# Designing a minibinder against TssJ

The target was TssJ, a type VI secretion system lipoprotein from Enterobacteriaceae.

Target sequence: MNRRRIIHYTQLLFMMLVLSSCSTDNQHVTGEKNIKLTINAGKKSNPDTHGRAAPVELFIYALTADDNFTSSDYFTIVKGNNPELKSDITQRRQIILKPGTSRTMDLTTEKEVRYLAVVAAFRNINDAQWNALYALPKQKQKPWYRRILPSSDEPLNVVVSVDQLSVSIIEEVN

Starting sequence of the 70-residue binder: DKEKDENEKEEEEKIEDKLKFLIRQKFIFKYYKNNEDVDDDDFEKLFKLFDEYFDKKPMPVLLKIYLRLV

All structures and binding effects described here were predicted by computation rather than measured in a laboratory.

## Helix 1 and the surface around target F75 and R123

Trial 1 made the substitution F21V in the binder's first helix, where the phenylalanine lay against target Y74, F75, A121 and I125. The variant was predicted to bind worse. It could not be placed on the target with confidence, so no new contacts could be assigned. Valine is hydrophobic but short and branched, and it probably could not replace a flat ring reaching into this partly aromatic patch.

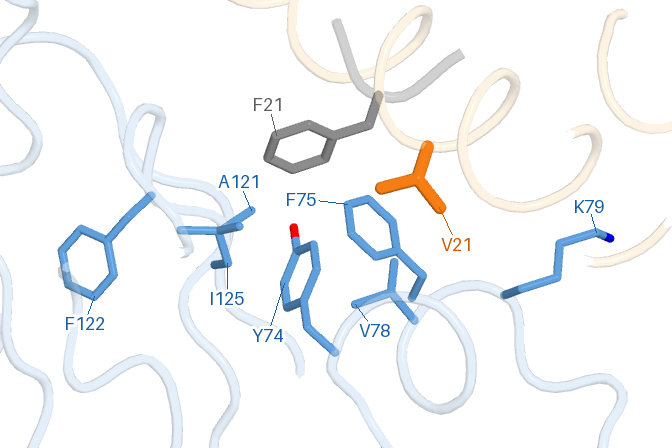
F21V is shown among target Y74, F75, A121 and I125, with the old side chain in gray, the new one in orange and target residues in blue. The close-ups each come from a single predicted structure, whose polar contacts are dashed; the description keeps to bonds found in a majority of the models.

Trial 2 combined F21S with F29E. Binder F21 occupied the patch just described, while F29, two turns along the helix, rested against target loop residues D48 and A54. Together the substitutions were predicted to be damaging, and again no reliable binding geometry emerged. Serine would be expected to leave much of the ring's space empty, but the effects of the two changes could not be separated.

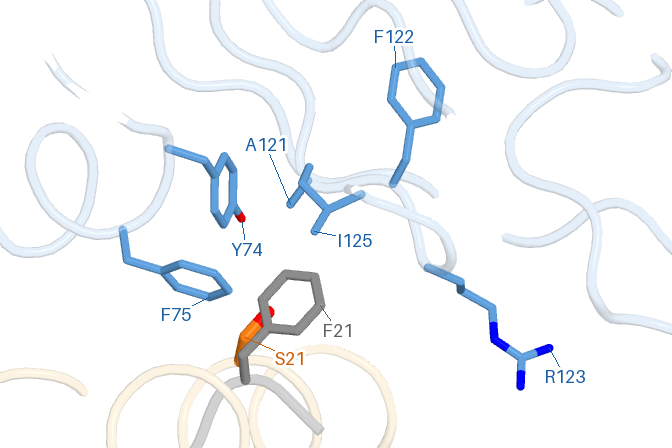
F21S is shown with target Y74, F75, A121 and I125.

Trial 3 tested F29I alone, removing the ring that touched target D48 and A54. This was predicted to be tolerated, with binding about unchanged, and the starting design remained the running best. Isoleucine kept the contact with A54 and touched target R123 in place of D48. Position 29 apparently did not require an aromatic side chain.

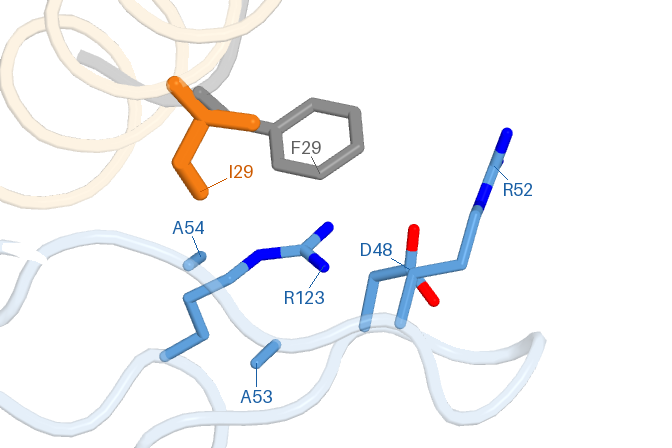
F29I is shown with target D48, A54 and R123.

Trial 4 paired E13K with F21M. Binder E13 had formed a salt bridge with target K79, and F21 had met the patch around target Y74 and F75. The pair was predicted to bind worse, and its position on the target was uncertain. Lysine could have brought a positive charge near K79, while flexible methionine lacked the shape of a ring. Either might have contributed.

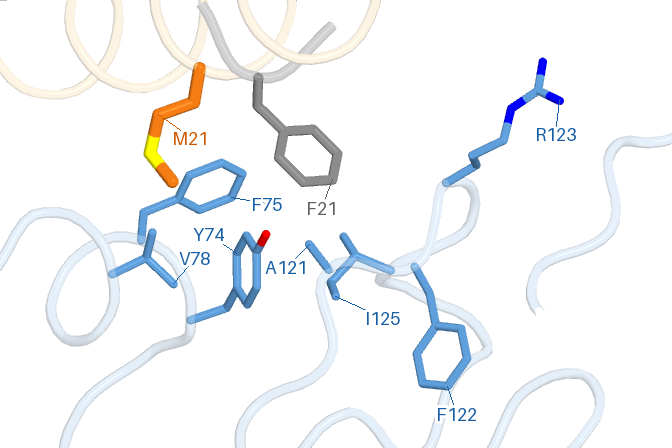
F21M is shown with target Y74, F75, A121 and I125.

Trial 5 introduced F21Y, adding a hydroxyl to the ring that contacted target Y74, F75, A121 and I125. The substitution was predicted to be damaging. With no dependable model of the complex, the cause remained unclear, although the longer side chain may have been crowded or left its hydroxyl without a partner. Aromatic character alone was evidently insufficient.

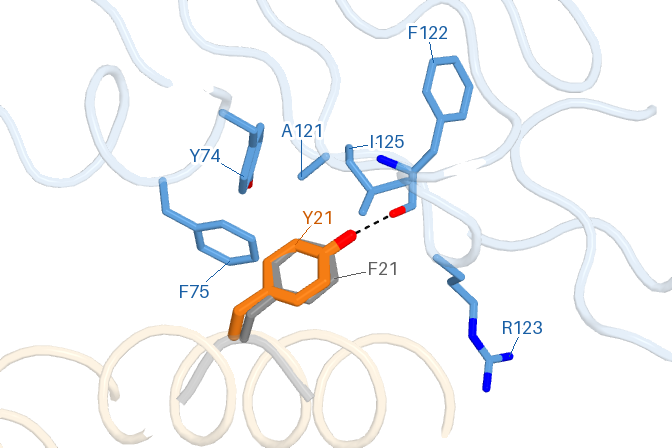
F21Y is shown with target Y74, F75, A121 and I125.

Trial 6 replaced the same phenylalanine, in the same patch, through F21H. This design was predicted to bind better and became the running best. Histidine stayed against target Y74, F75 and I125 and added a hydrogen bond to the backbone of target F122. Nearby, binder Q25 gained a hydrogen bond to the backbone of target A121 and a contact with R123, and binder F29 now met target R52. Histidine probably suited the site because it offered a compact, flat ring with a polar atom positioned to reach the backbone, a combination that valine, serine, methionine and tyrosine lacked.

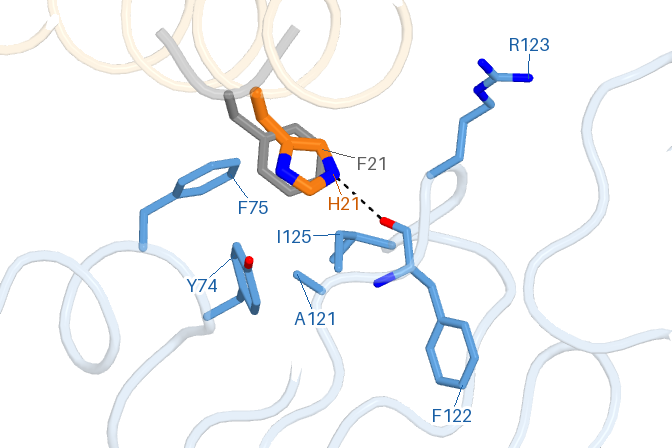
F21H is shown with target Y74, F75, F122 and I125.

## Contacts with target K79, I96 and the neighboring loops

Trial 7 made D17A and E44R in the H21 design. Binder D17, in helix 1, touched target F75 and K79 and formed a salt bridge with the lysine. Binder E44, in helix 2, lay along target strand residues I95 and I96, hydrogen-bonded to the I96 backbone and paired with target R103. The variant was predicted to bind worse than the running best.

A17 retained only the F75 contact, and R44 made a hydrogen bond to the backbone of target Q94 in place of the glutamate's interactions. Binder V38, D41 and F43 also lost their respective links to target K98, R103 and P55. Removing acidic partners from two basic target residues was a plausible cause, though the share of each substitution was unknown.

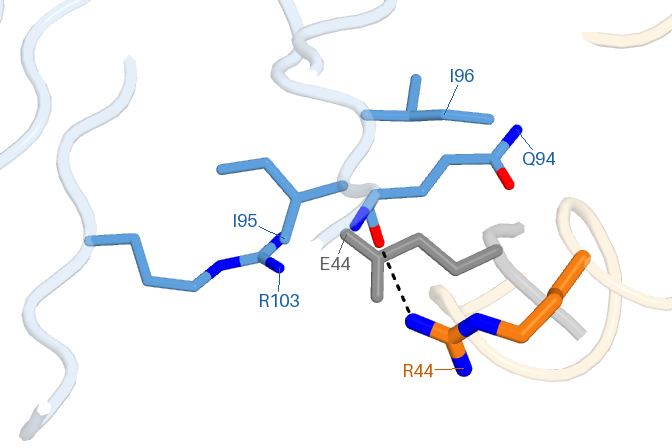
E44R is shown with target Q94, I95, I96 and R103.

Trial 8 combined I28L with F29E in helix 1. In the running best, binder I28 touched target P55, and F29 leaned on target R52. The pair was predicted to bind far better, and both substitutions were carried forward alongside H21.

Leucine kept the P55 contact and also reached target I96, perhaps because its branch lies farther from the backbone than that of isoleucine. E29 formed a salt bridge with target R123, although it also sat against the like-charged target D48. Binder Q25 gained a hydrogen bond to target N46, while binder E36 lost its backbone hydrogen bond to target K98 and D41 lost its salt bridge with R103. Broader hydrophobic contact and the new charge pair could both have helped. F29E had also been present in trial 2, which suggested that the loss there owed more to F21S.

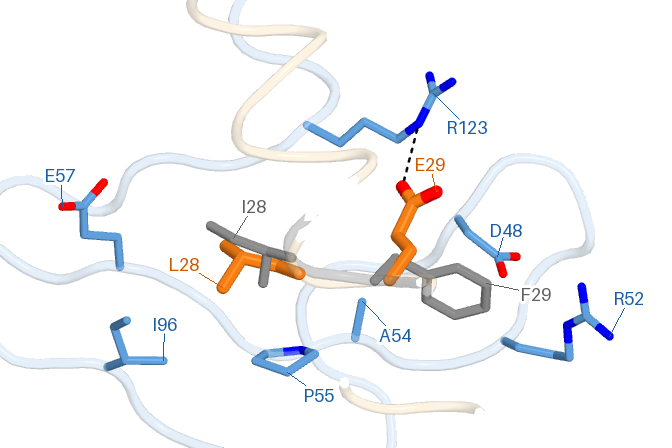
I28L and F29E are shown with target D48, R52, P55, I96 and R123.

Trial 9 made D17N, exchanging the aspartate that touched target F75 and paired with target K79 for a neutral residue of similar size. The change was predicted to be damaging. Asparagine still met F75 but no longer engaged K79. Other contacts rearranged: binder R24 and K33 gained salt bridges with target E57 and D48, respectively, while binder L28 lost target P55 and Y32 moved from target P99 to I96. Because the side chain's shape changed so little, the result pointed to the value of negative charge at position 17.

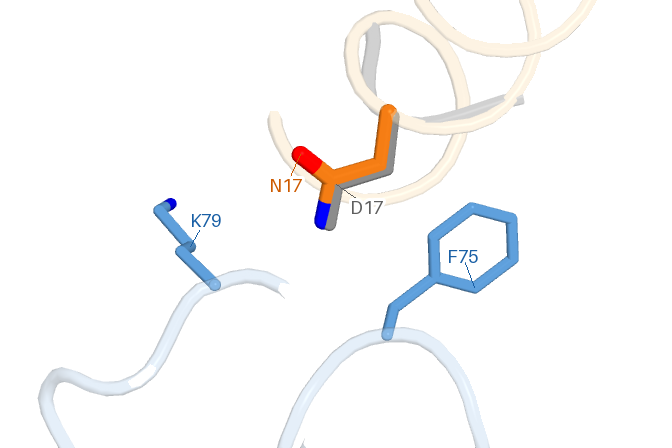
D17N is shown with target F75 and K79.

## Helix 2 beside target K98 and R103

Trial 10 introduced D40A in helix 2, where the aspartate lay against target K98 and formed a salt bridge with it. The design was predicted to bind far worse. The binder shifted on the target, bringing A40 against target Q94, I95 and I96. Binder R24 gained a salt bridge with target E57, but binder E44 also came close to that acidic residue. Binder D17, Q25 and Y32 lost contacts with target K79, N46 and P99, respectively. Such widespread changes suggested that the pairing of D40 with K98 helped hold the whole binder in register.

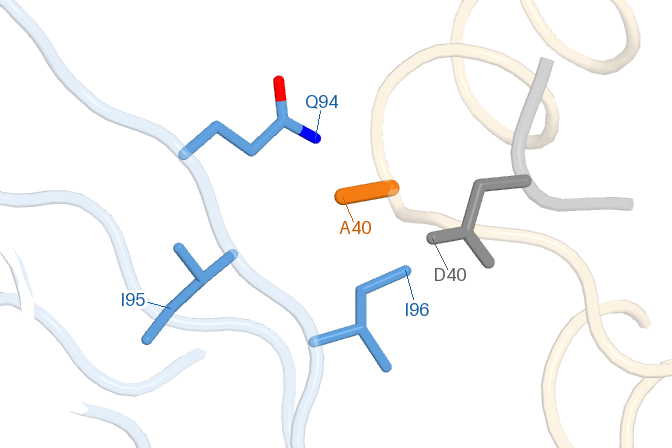
D40A is shown with target Q94, I95 and I96, with the old binder laid onto the new pose.

Trial 11 tested E44M one turn farther along. The glutamate had touched target I96, hydrogen-bonded to its backbone and formed a salt bridge with target R103. This variant was predicted to bind worse. Methionine spread across target Q94, I95 and I96 but made neither polar interaction. Binder D41 recovered its salt bridge with R103, and E36 its backbone hydrogen bond to target K98, without making up the difference. As with arginine in trial 7, a long side chain seemed unable to replace the carboxylate.

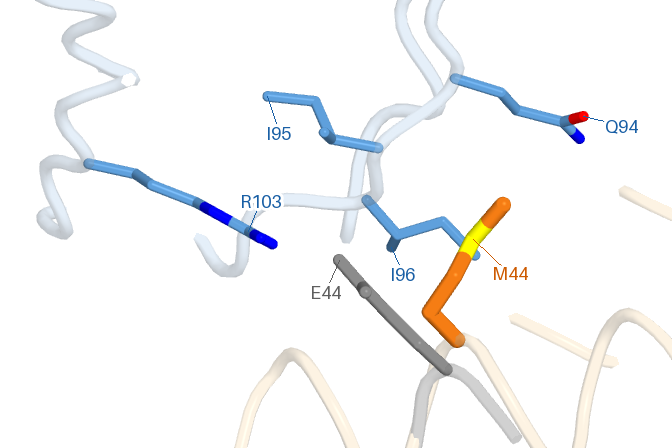
E44M is shown with target Q94, I95, I96 and R103.

## The target loops and the contacts flanking them

Trial 12 made E29S, shortening the binder side chain that paired with target R123 and lay close to target D48. The substitution was predicted to be damaging. Serine only grazed target D48, A54 and R123, while binder K33 gained a contact with target R52. Relief from the like charge apparently did not repay the loss of reach and of the salt bridge. This supported a contribution from E29 in trial 8, without establishing how much L28 had added.

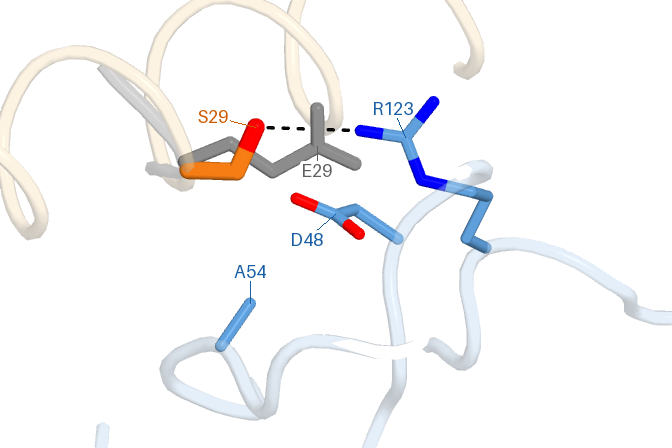
E29S is shown with target D48, A54 and R123.

Trial 13 combined K33Y in helix 1 with V38L in the following loop. Binder K33 had sat near the like-charged target R52, and V38 had hydrogen-bonded through its backbone to target K98. The pair was predicted to be advantageous, and the design became the running best.

Tyrosine lay against R52 and hydrogen-bonded to the backbone of target R52 and A53. L38 kept the same backbone link as valine. Binder Q25 switched its backbone partner from target A121 to P55, and E29 drew away from target D48. Replacing a repulsive lysine with a ring able to make hydrogen bonds offered the more visible explanation, but neither substitution was tested alone.

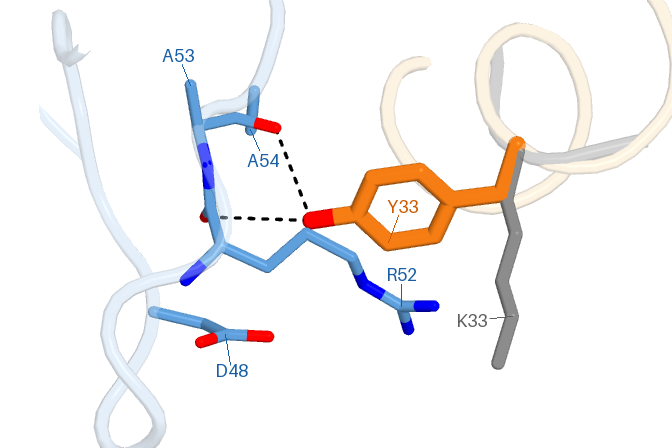
K33Y is shown with target R52 and A53.

Trial 14 made D17N and D40L in this new running best. Binder D17 touched target F75 and paired with K79, while D40 paired with target K98. The combination was predicted to bind far worse. N17 kept only F75, and L40 lay against target I96 and R103. Binder F43 lost its contacts with target P55 and K98, although binder R24 gained a salt bridge with target E57. Both lysines had lost these acidic partners, which probably weakened separate parts of the interface.

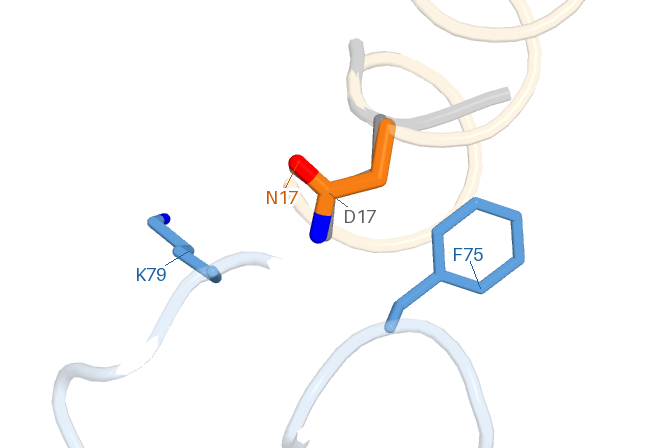
D17N is shown with target F75 and K79.

Trial 15 made D40L alone, replacing the partner of target K98 while leaving binder D17 intact. It was predicted to be strongly damaging. Leucine touched target I96 and K98 but could not form a salt bridge. Once more, binder F43 lost target P55 and K98, and R24 paired with target E57. D40L was thus sufficient for a large predicted loss. Since alanine had also fared badly, the missing charge was a likelier cause than side-chain size.

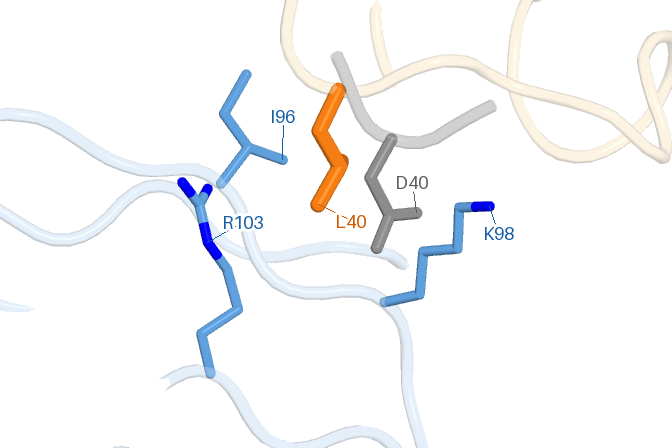
D40L is shown with target I96, K98 and R103.

## The resulting complex

The best design overall came from trial 13 and carried F21H, I28L, F29E, K33Y and V38L. It was predicted to bind far better than the starting design, and its interface was modelled with confidence.

Final binder sequence: DKEKDENEKEEEEKIEDKLKHLIRQKFLEKYYYNNEDLDDDDFEKLFKLFDEYFDKKPMPVLLKIYLRLV

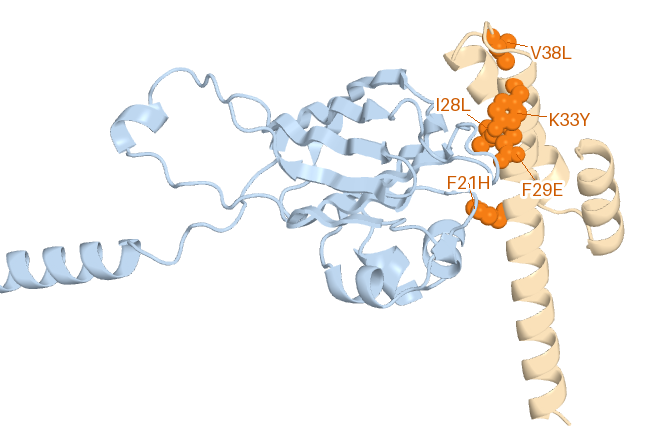
The whole final complex is shown with the target in pale blue, the binder in pale orange and the side chains that differ from the start as orange spheres.

## What TssJ wants from a binder

The predictions favored acidic side chains facing the target's basic residues: binder D17 with K79, E29 with R123, D40 with K98 and E44 with R103. Position 40 was the most sensitive of these. Binder E13 also paired with K79, but was never changed alone.

At binder position 21, the predictions favored histidine, whose small ring could both meet target Y74, F75 and I125 and hydrogen-bond to the F122 backbone. The best design also placed leucine at position 28 against target P55 and I96, and tyrosine at position 33 beside target R52, though each arrived with another substitution. L38 contributed a backbone contact, so its side-chain preference remained unclear. Binder Q25 supplied hydrogen bonds, and Y32, F43 and F47 supplied aromatic contacts around target P55, I96 and K98, but none of these was varied.

The changes to avoid, according to the predictions, were valine or tyrosine at position 21, a short neutral residue at position 29, and loss of the negative charge at positions 17, 40 or 44. At positions 40 and 44, added hydrophobic contact did not compensate for a lost salt bridge.